Side-chain changes in a minibinder against a Lactobacillaceae acyltransferase

Target, an acyltransferase from Lactobacillaceae (possibly a single domain): MPRFSDSITILDQIEIYLSTLIKMIRGFLLYVTTPHAKPLIFVGRHVQIMNRQYLHIETKVKFEDCCEIQGLSTNGLHFGKGVTIGRGVQIRPSSYYGVGHIGYGFIIGENSSIGPGGFIGCAGKVQINKNVMIGPNVTIIAENHHFHSANKSIKAQGVFQKGITINPRLHN

Starting minibinder: METEEERRRREELEEVARDLEEFSEDMLENFAHYLDRLRRRRRDDGDDGDDDDDEEIEELESAMMALVMLFRGVFMALYAAAIA

This is the structural model for those sequences.
Amino acid sequence: MPRFSDSITILDQIEIYLSTLIKMIRGFLLYVTTPHAKPLIFVGRHVQIMNRQYLHIETKVKFEDCCEIQGLSTNGLHFGKGVTIGRGVQIRPSSYYGVGHIGYGFIIGENSSIGPGGFIGCAGKVQINKNVMIGPNVTIIAENHHFHSANKSIKAQGVFQKGITINPRLHN
Amino acid sequence: METEEERRRREELEEVARDLEEFSEDMLENFAHYLDRLRRRRRDDGDDGDDDDDEEIEELESAMMALVMLFRGVFMALYAAAIA
Repeated sequence: MPRFSDSITILDQIEIYLSTLIKMIRGFLLYVTTPHAKPLIFVGRHVQIMNRQYLHIETKVKFEDCCEIQGLSTNGLHFGKGVTIGRGVQIRPSSYYGVGHIGYGFIIGENSSIGPGGFIGCAGKVQINKNVMIGPNVTIIAENHHFHSANKSIKAQGVFQKGITINPRLHN
Repeated sequence: METEEERRRREELEEVARDLEEFSEDMLENFAHYLDRLRRRRRDDGDDGDDDDDEEIEELESAMMALVMLFRGVFMALYAAAIA
């Protein structure tokens, strides 16, 4: 049996760097097809981005594998510098079933991240401020409802209300 | 005189250059940490090819540096063409 400790590790490093370079190639293609994007962008495998004209992407944004980003929104989707959108995250500003209304959109501040498997329903405004790290499998839904009462209600698990703002933790 | 559009293109290109350099330095730094781990592991294993292993590691580091510089140049050219 051949000795594998060094050669296996070297091959793993090569694969990591090649994967990153391929993400940079996909990022370049996203840059040239997205009018309000700034380089450098990193795009993983099987990332679906629709209605790119509504995306505003600052520098060094990363979209990990299998993200689904629906851009159609009244105020756009705004990704600050150095934002990371984790694997399989879905961002959906509009409800397409039965309502037919275009949702507000989404703002995520610089150096913030959404963990793998997250879901952002941004029919109402969702604003994540800078330096916020959201863990995996977090669902944030903001509804754009008009009620006679100004009182807000939180729907489902996670934080739901008209216009949601998430601030960074004040430790570390 | 430089127009507002020409200034915006120049500033964007300068920012791309800085970002590519920063990313390239991060890649090389991460690889250097890996190589340092590799050197320590080979010494801990009592490898009798210590000098040959160190030369191989130095050659690998040099090859990676050349590759990263090549990719930096390619992406710089791509972004320069797209911004123009």

All structures and outcomes described here were computed, not measured.

Step 1. E12M, L60K and Y79R were predicted to impair binding severely and were discarded. Binder E12 had hydrogen-bonded to target Y31, L60 had touched target I10, and Y79 had rested against target F28, Y31, P39 and L40. The variant could not be placed reliably on the target. Introducing charges at two hydrophobic contacts was a plausible cause.

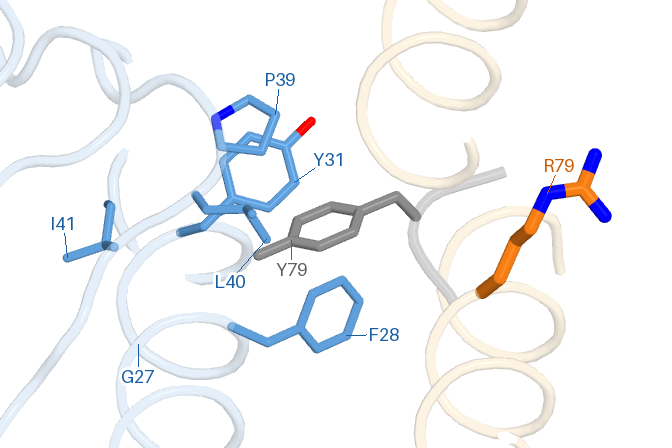
Y79R near target F28, Y31, P39 and L40, with the old side chain gray, the new one orange and target residues blue. Here and below, any dashes link polar atoms that lie close in one sampled model; the discussion ignores those that don't recur across predictions.

Step 2. E55R, E61Q and F71M gave a better predicted binder, which became the best design so far. Positions 55 and 61 made no stable target contact before or after. In the binder's second helix, F71 had lain against target L21, whereas M71 reached target M24. Flexible methionine may have fitted this nonpolar surface better than a rigid ring, although the accompanying loss of negative charge could also have contributed.

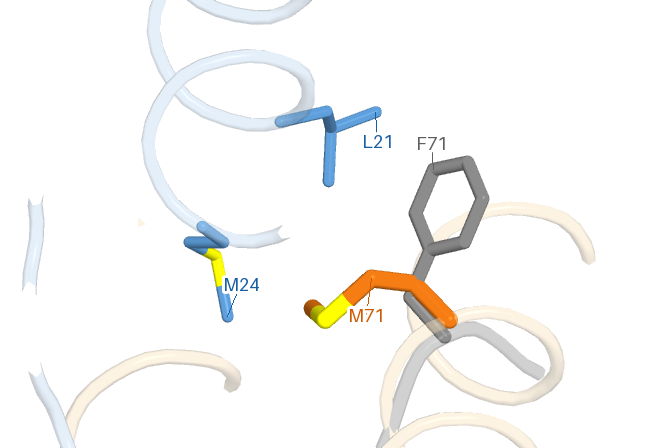
F71M beside target L21 and M24.

Step 3. E12L, Y34N and Y79V left predicted affinity about the same and were not kept. Binder L12 exchanged the hydrogen bond to target Y31 for contact with P39, and N34 retained target Q13 but lost T9. V79 still met target F28 and P39, though not Y31 or L40. A smaller hydrophobic residue at 79 thus appeared tolerable in this combination.

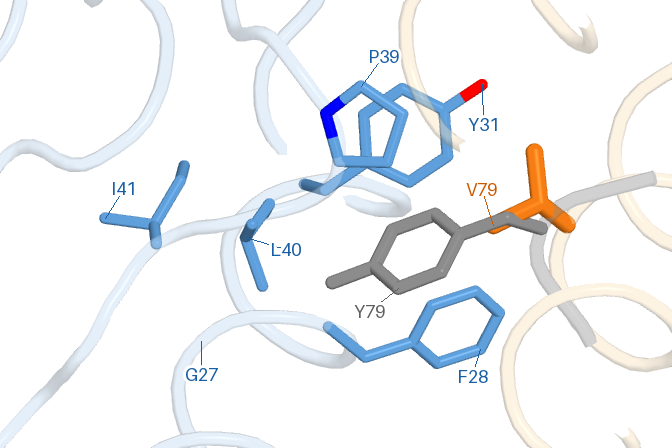
Y79V among target F28, Y31, P39 and L40.

Step 4. E22M, M64S and A82V made no appreciable difference to predicted binding and were not retained. Binder M22 gave up the salt bridge to target K60. S64 hydrogen-bonded to target Y17 where methionine had packed, and V82 added target V32 to the existing F28 contact. The gains and losses may have offset each other.

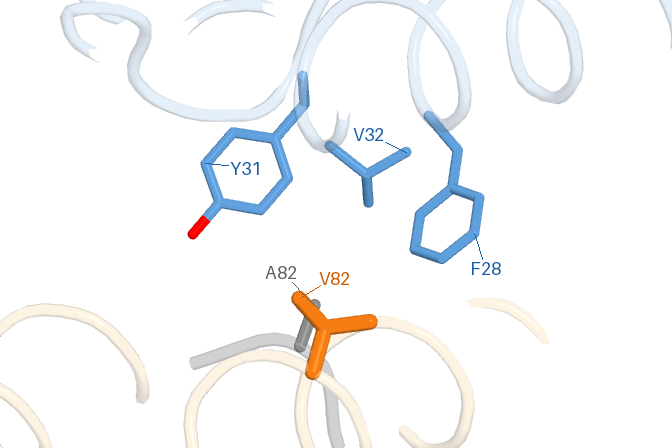
A82V beside target F28, Y31 and V32.

Step 5. With E12M, F23M and E25D, predicted affinity rose, and this variant became the best design so far. In the first helix, binder M12 lay against target P39 instead of hydrogen-bonding to Y31. M23 kept only target M24, where phenylalanine had also reached T20 and F42. Position 25 stayed out of steady contact. Target Y17 lost its backbone hydrogen bond with binder M27 and its contact with M64, but gained both kinds of interaction with L67. The methionines may have let the helices settle differently, but no change was tested alone.

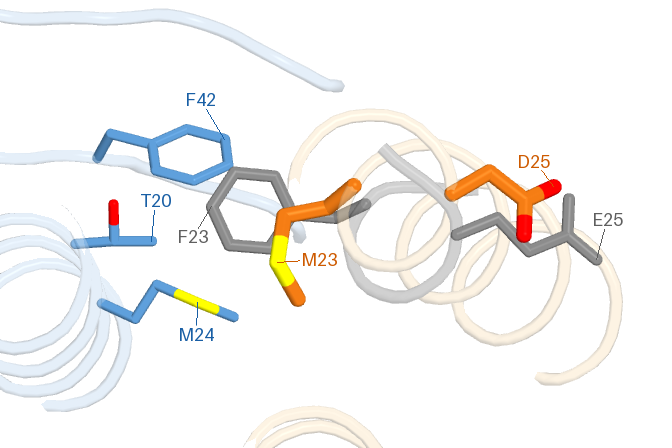
F23M and E25D, with target T20, M24 and F42.

Step 6. E15M, L78P and Y79R came out far behind in the prediction, with no dependable binding pose, and were dropped. Binder E15 had formed a hydrogen bond with target T59 and a salt bridge with K81, neither of which a methionine side chain could reproduce. L78 and Y79 had both covered target F28. Proline probably disturbed the second helix, while arginine again brought charge to a hydrophobic patch.

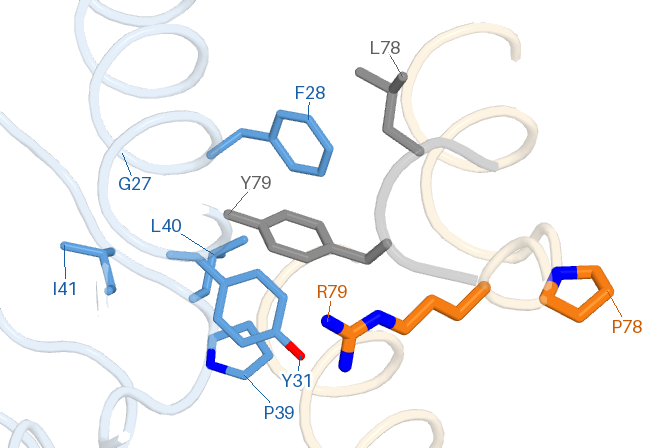
Y79R and L78P near target F28, Y31, P39 and L40, with the variant laid onto the earlier design's pose.

Step 7. L20F, M23Y and Y79F produced a much poorer predicted binder and were rejected. Binder L20 had contacted target L40, M23 had contacted target M24, and Y79 had spanned the patch around target F28. No trustworthy complex emerged. Adding rings at both 20 and 23 may have crowded the interface. The lost hydroxyl at 79 was a less likely cause, since valine had been tolerated there.

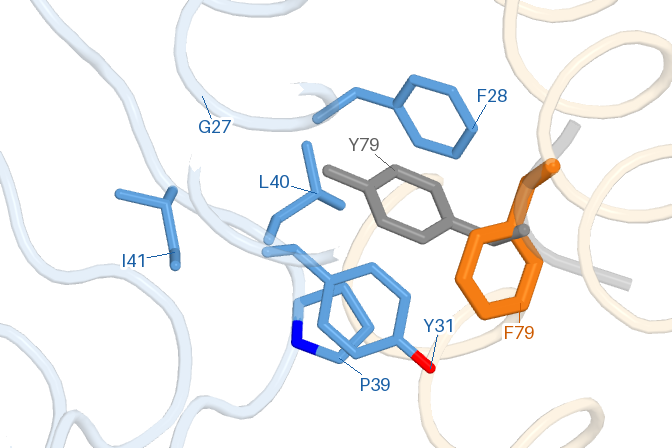
Y79F near target F28, Y31, P39 and L40.

Step 8. The variant with M23L, N30V and M71L was predicted to bind worse and was set aside. Binder L23 added target F42 to its M24 contact, and V30 only grazed the target. In the best design so far, M71 stretched across target Y17, T20, L21 and M24, but L71 reached only L21. Binder L67 also lost target Y17. Branched leucine may have covered this helix face less well than methionine.

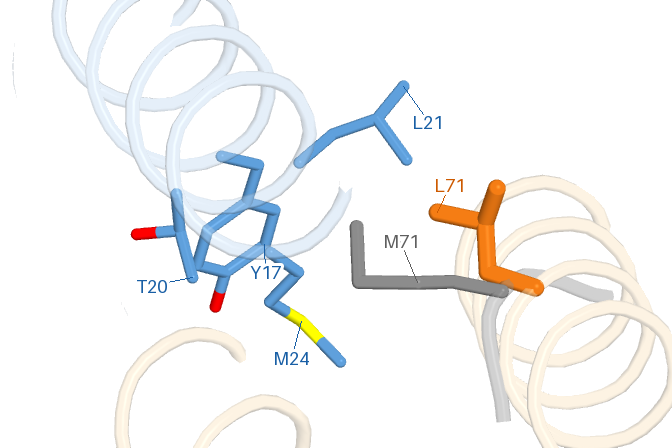
M71L against target Y17, T20, L21 and M24.

Step 9. M27F, R42Q and I83L had essentially no effect on predicted binding and were not adopted. Binder F27 preserved the contact with target Y17 and exchanged T20 for Q13. Positions 42 and 83 only brushed the target in either form. Position 27 therefore seemed able to accommodate an aromatic ring.

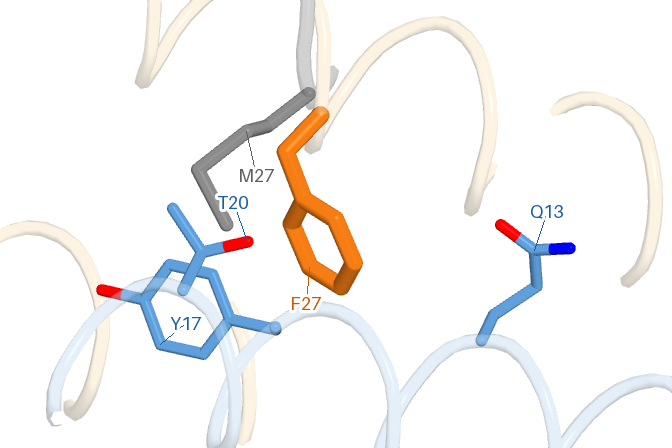
M27F beside target Q13, Y17 and T20.

Step 10. Predicted affinity held roughly level with N30D, D45N and L67M, so the best design so far was unchanged. Binder D30 lost a marginal contact with target Q13, and position 45 made no lasting contact. M67 reproduced leucine's packing and backbone hydrogen bond with target Y17, as might be expected of a similarly sized nonpolar residue.

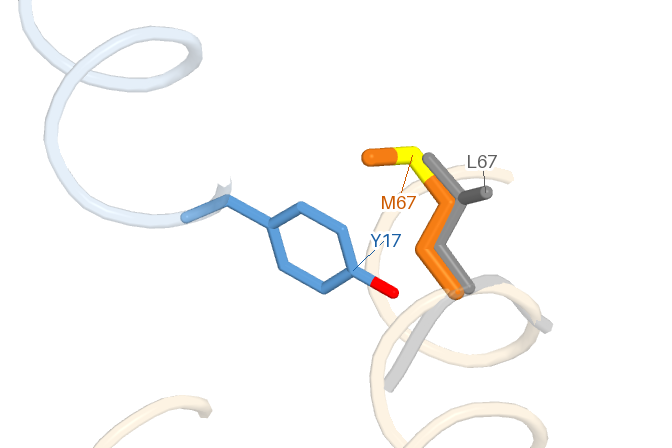
L67M beside target Y17.

Step 11. E22Y, L38E and L78Y were predicted to impair binding and were not kept. Binder Y22 lost the salt bridge to target K60. E38 lost contact with target D6, perhaps through repulsion between like charges. Y78 reached beyond target F28 to Y31, P39 and L40 and hydrogen-bonded to the target backbone. However, the binder shifted, separating L20 from target L40 and M23 from target M24. The larger ring may have gained its contacts at their expense.

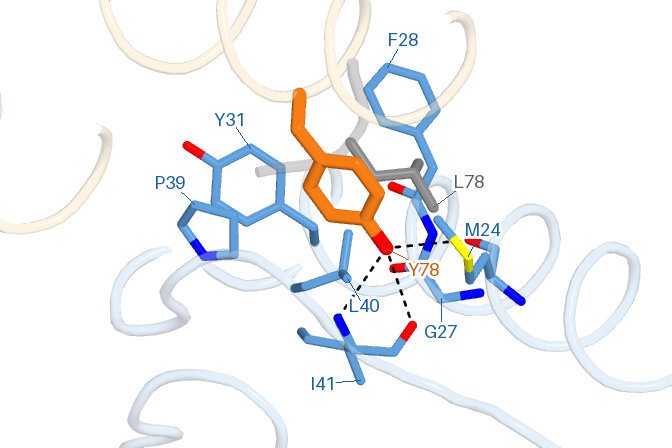
L78Y among target M24, G27, F28, Y31, P39, L40 and I41, with the old binder laid onto the new pose.

Step 12. Predicted affinity fell with E15D, L20I and R41E, which were discarded. Binder D15 kept its charge but lost target T59 and K81, probably because aspartate was too short to reach them. I20 still met target L40, although isoleucine is less favorable in a helix than leucine. E41 lost a faint contact with the likewise acidic target D6.

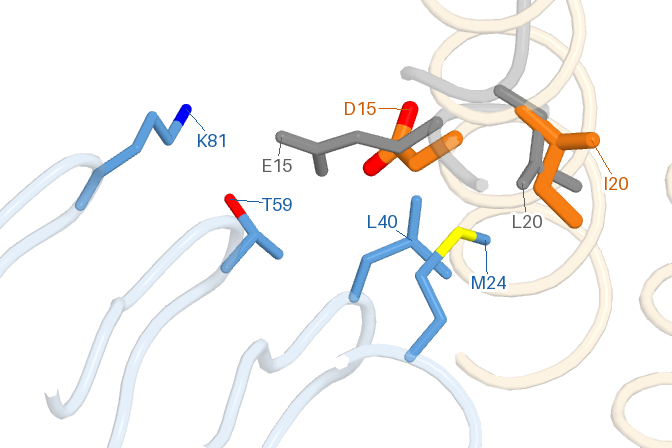
L20I and E15D, with target M24, L40, T59 and K81.

Step 13. V16R, L78W and Y79L yielded a far poorer predicted binder and were dropped. Binder R16 touched target T59 as well as P39, and W78 remained on target F28. L79 kept target Y31 and P39 but lost F28 and L40. The binder moved, and L67 and M71 both lost target Y17. Since shrinking residue 79 had been tolerated in step 3, added bulk at 16 or 78 may have been responsible.

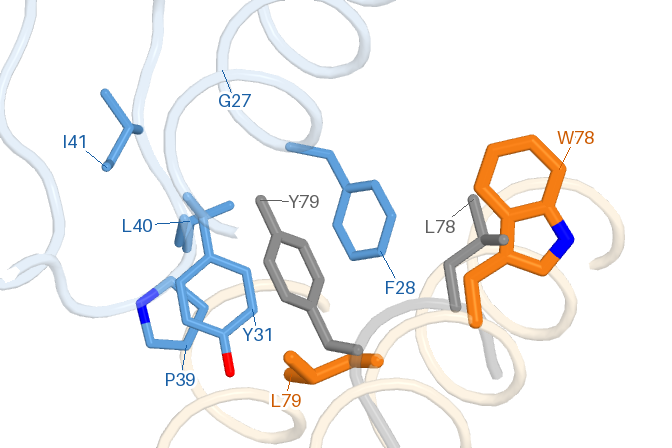
Y79L and L78W near target F28, Y31, P39 and L40.

Step 14. L20M, F31L and R42S came out behind in the prediction and were not carried forward. Binder M20 added target M24 to its L40 contact. L31 only skimmed target Q13, against which phenylalanine had packed, and S42 lost a slight contact with target M1. Losing the ring at 31 may have mattered, but the contacts did not settle the cause.

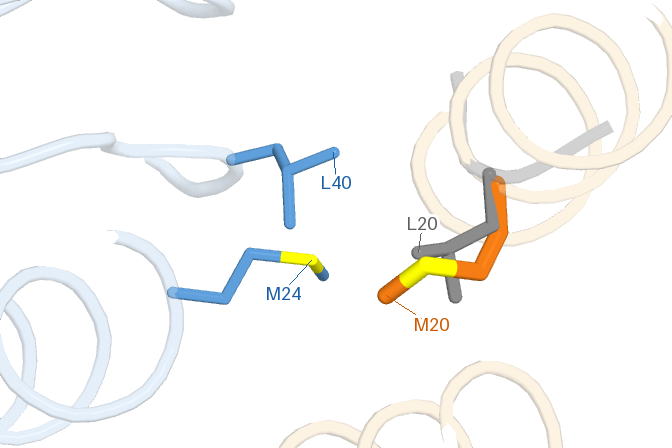
L20M beside target M24 and L40.

Step 15. A design carrying M23R, N30Y and F31W was predicted to bind worse and was rejected. Binder R23 left target M24 for F42, while Y30 and W31 both lay against target Q13. A charged group probably suited the nonpolar surface at M24 poorly, and the larger rings did not make up the deficit.

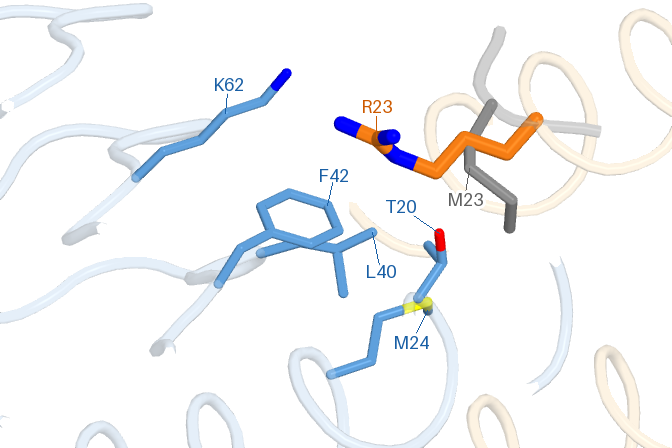
M23R with target T20, M24, L40, F42 and K62.

Step 16. M12V, L20M and M71Q lowered predicted affinity and were not retained. Binder V12 preserved the contact with target P39, and M20 again reached target M24 and L40. Q71 hydrogen-bonded to target Y17 and kept L21, but lost T20 and M24. As in step 8, replacing M71 coincided with losing target M24, although L20M had also appeared in an earlier poorer variant.

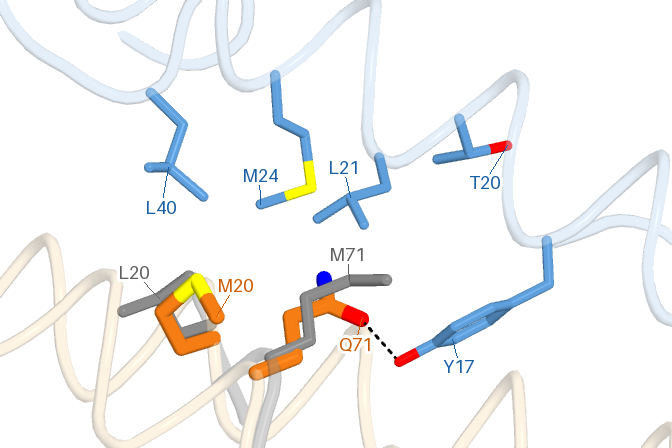
M71Q and L20M, with target Y17, T20, L21, M24 and L40.

Step 17. M27F, R41L and Y79R were predicted to impair binding greatly and were discarded. No reliable pose was obtained. Binder M27 had touched target Y17 and T20, but phenylalanine had been tolerated there in step 9, and R41 had only grazed target D6. Arginine against the hydrophobic patch around target F28 was the likeliest cause, since steps 1 and 6 shared both Y79R and this outcome.

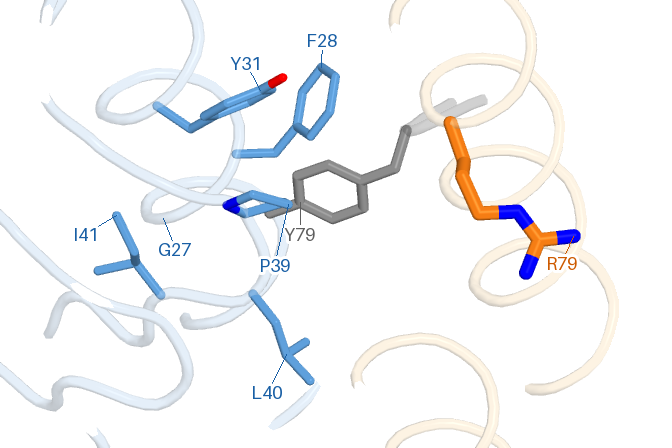
Y79R near target F28, Y31, P39 and L40.

The best design overall came from step 5 and carried E12M, F23M, E25D, E55R, E61Q and F71M. It was a better predicted binder than the starting design, and its interface was modelled with confidence.

Final minibinder: METEEERRRREMLEEVARDLEEMSDDMLENFAHYLDRLRRRRRDDGDDGDDDDDREIEELQSAMMALVMLMRGVFMALYAAAIA

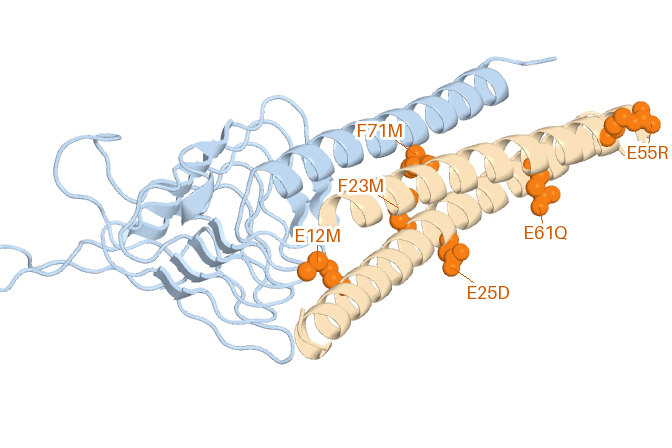
The final complex, with the target pale blue, the binder pale orange and side chains that differ from the start as orange spheres.

Although changes were only tested in groups, the predictions favored a largely hydrophobic binding face with polar contacts alongside. Binder M23, M27, L67, M71 and F75 covered the target's helical surface from Y17 to I25, with methionine preferred at 23 and 71, and F27 or M67 tolerated. Binder L78, Y79 and A82 gathered around target F28, while M12, V16 and L20 met target P39 and L40. Position 79 appeared to need an uncharged, hydrophobic residue, and every variant replacing L20 or L78 came out behind. At the other end, binder F31, Y34 and L38 lay along target D6 to Q13. Among polar contacts, the predictions favored a full-length glutamate at 15 to reach target T59 and K81, whereas the salt bridge from binder E22 to target K60 seemed more dispensable. They argued against arginine at 79 or 23, proline or large rings at 78, and acidic residues facing target D6.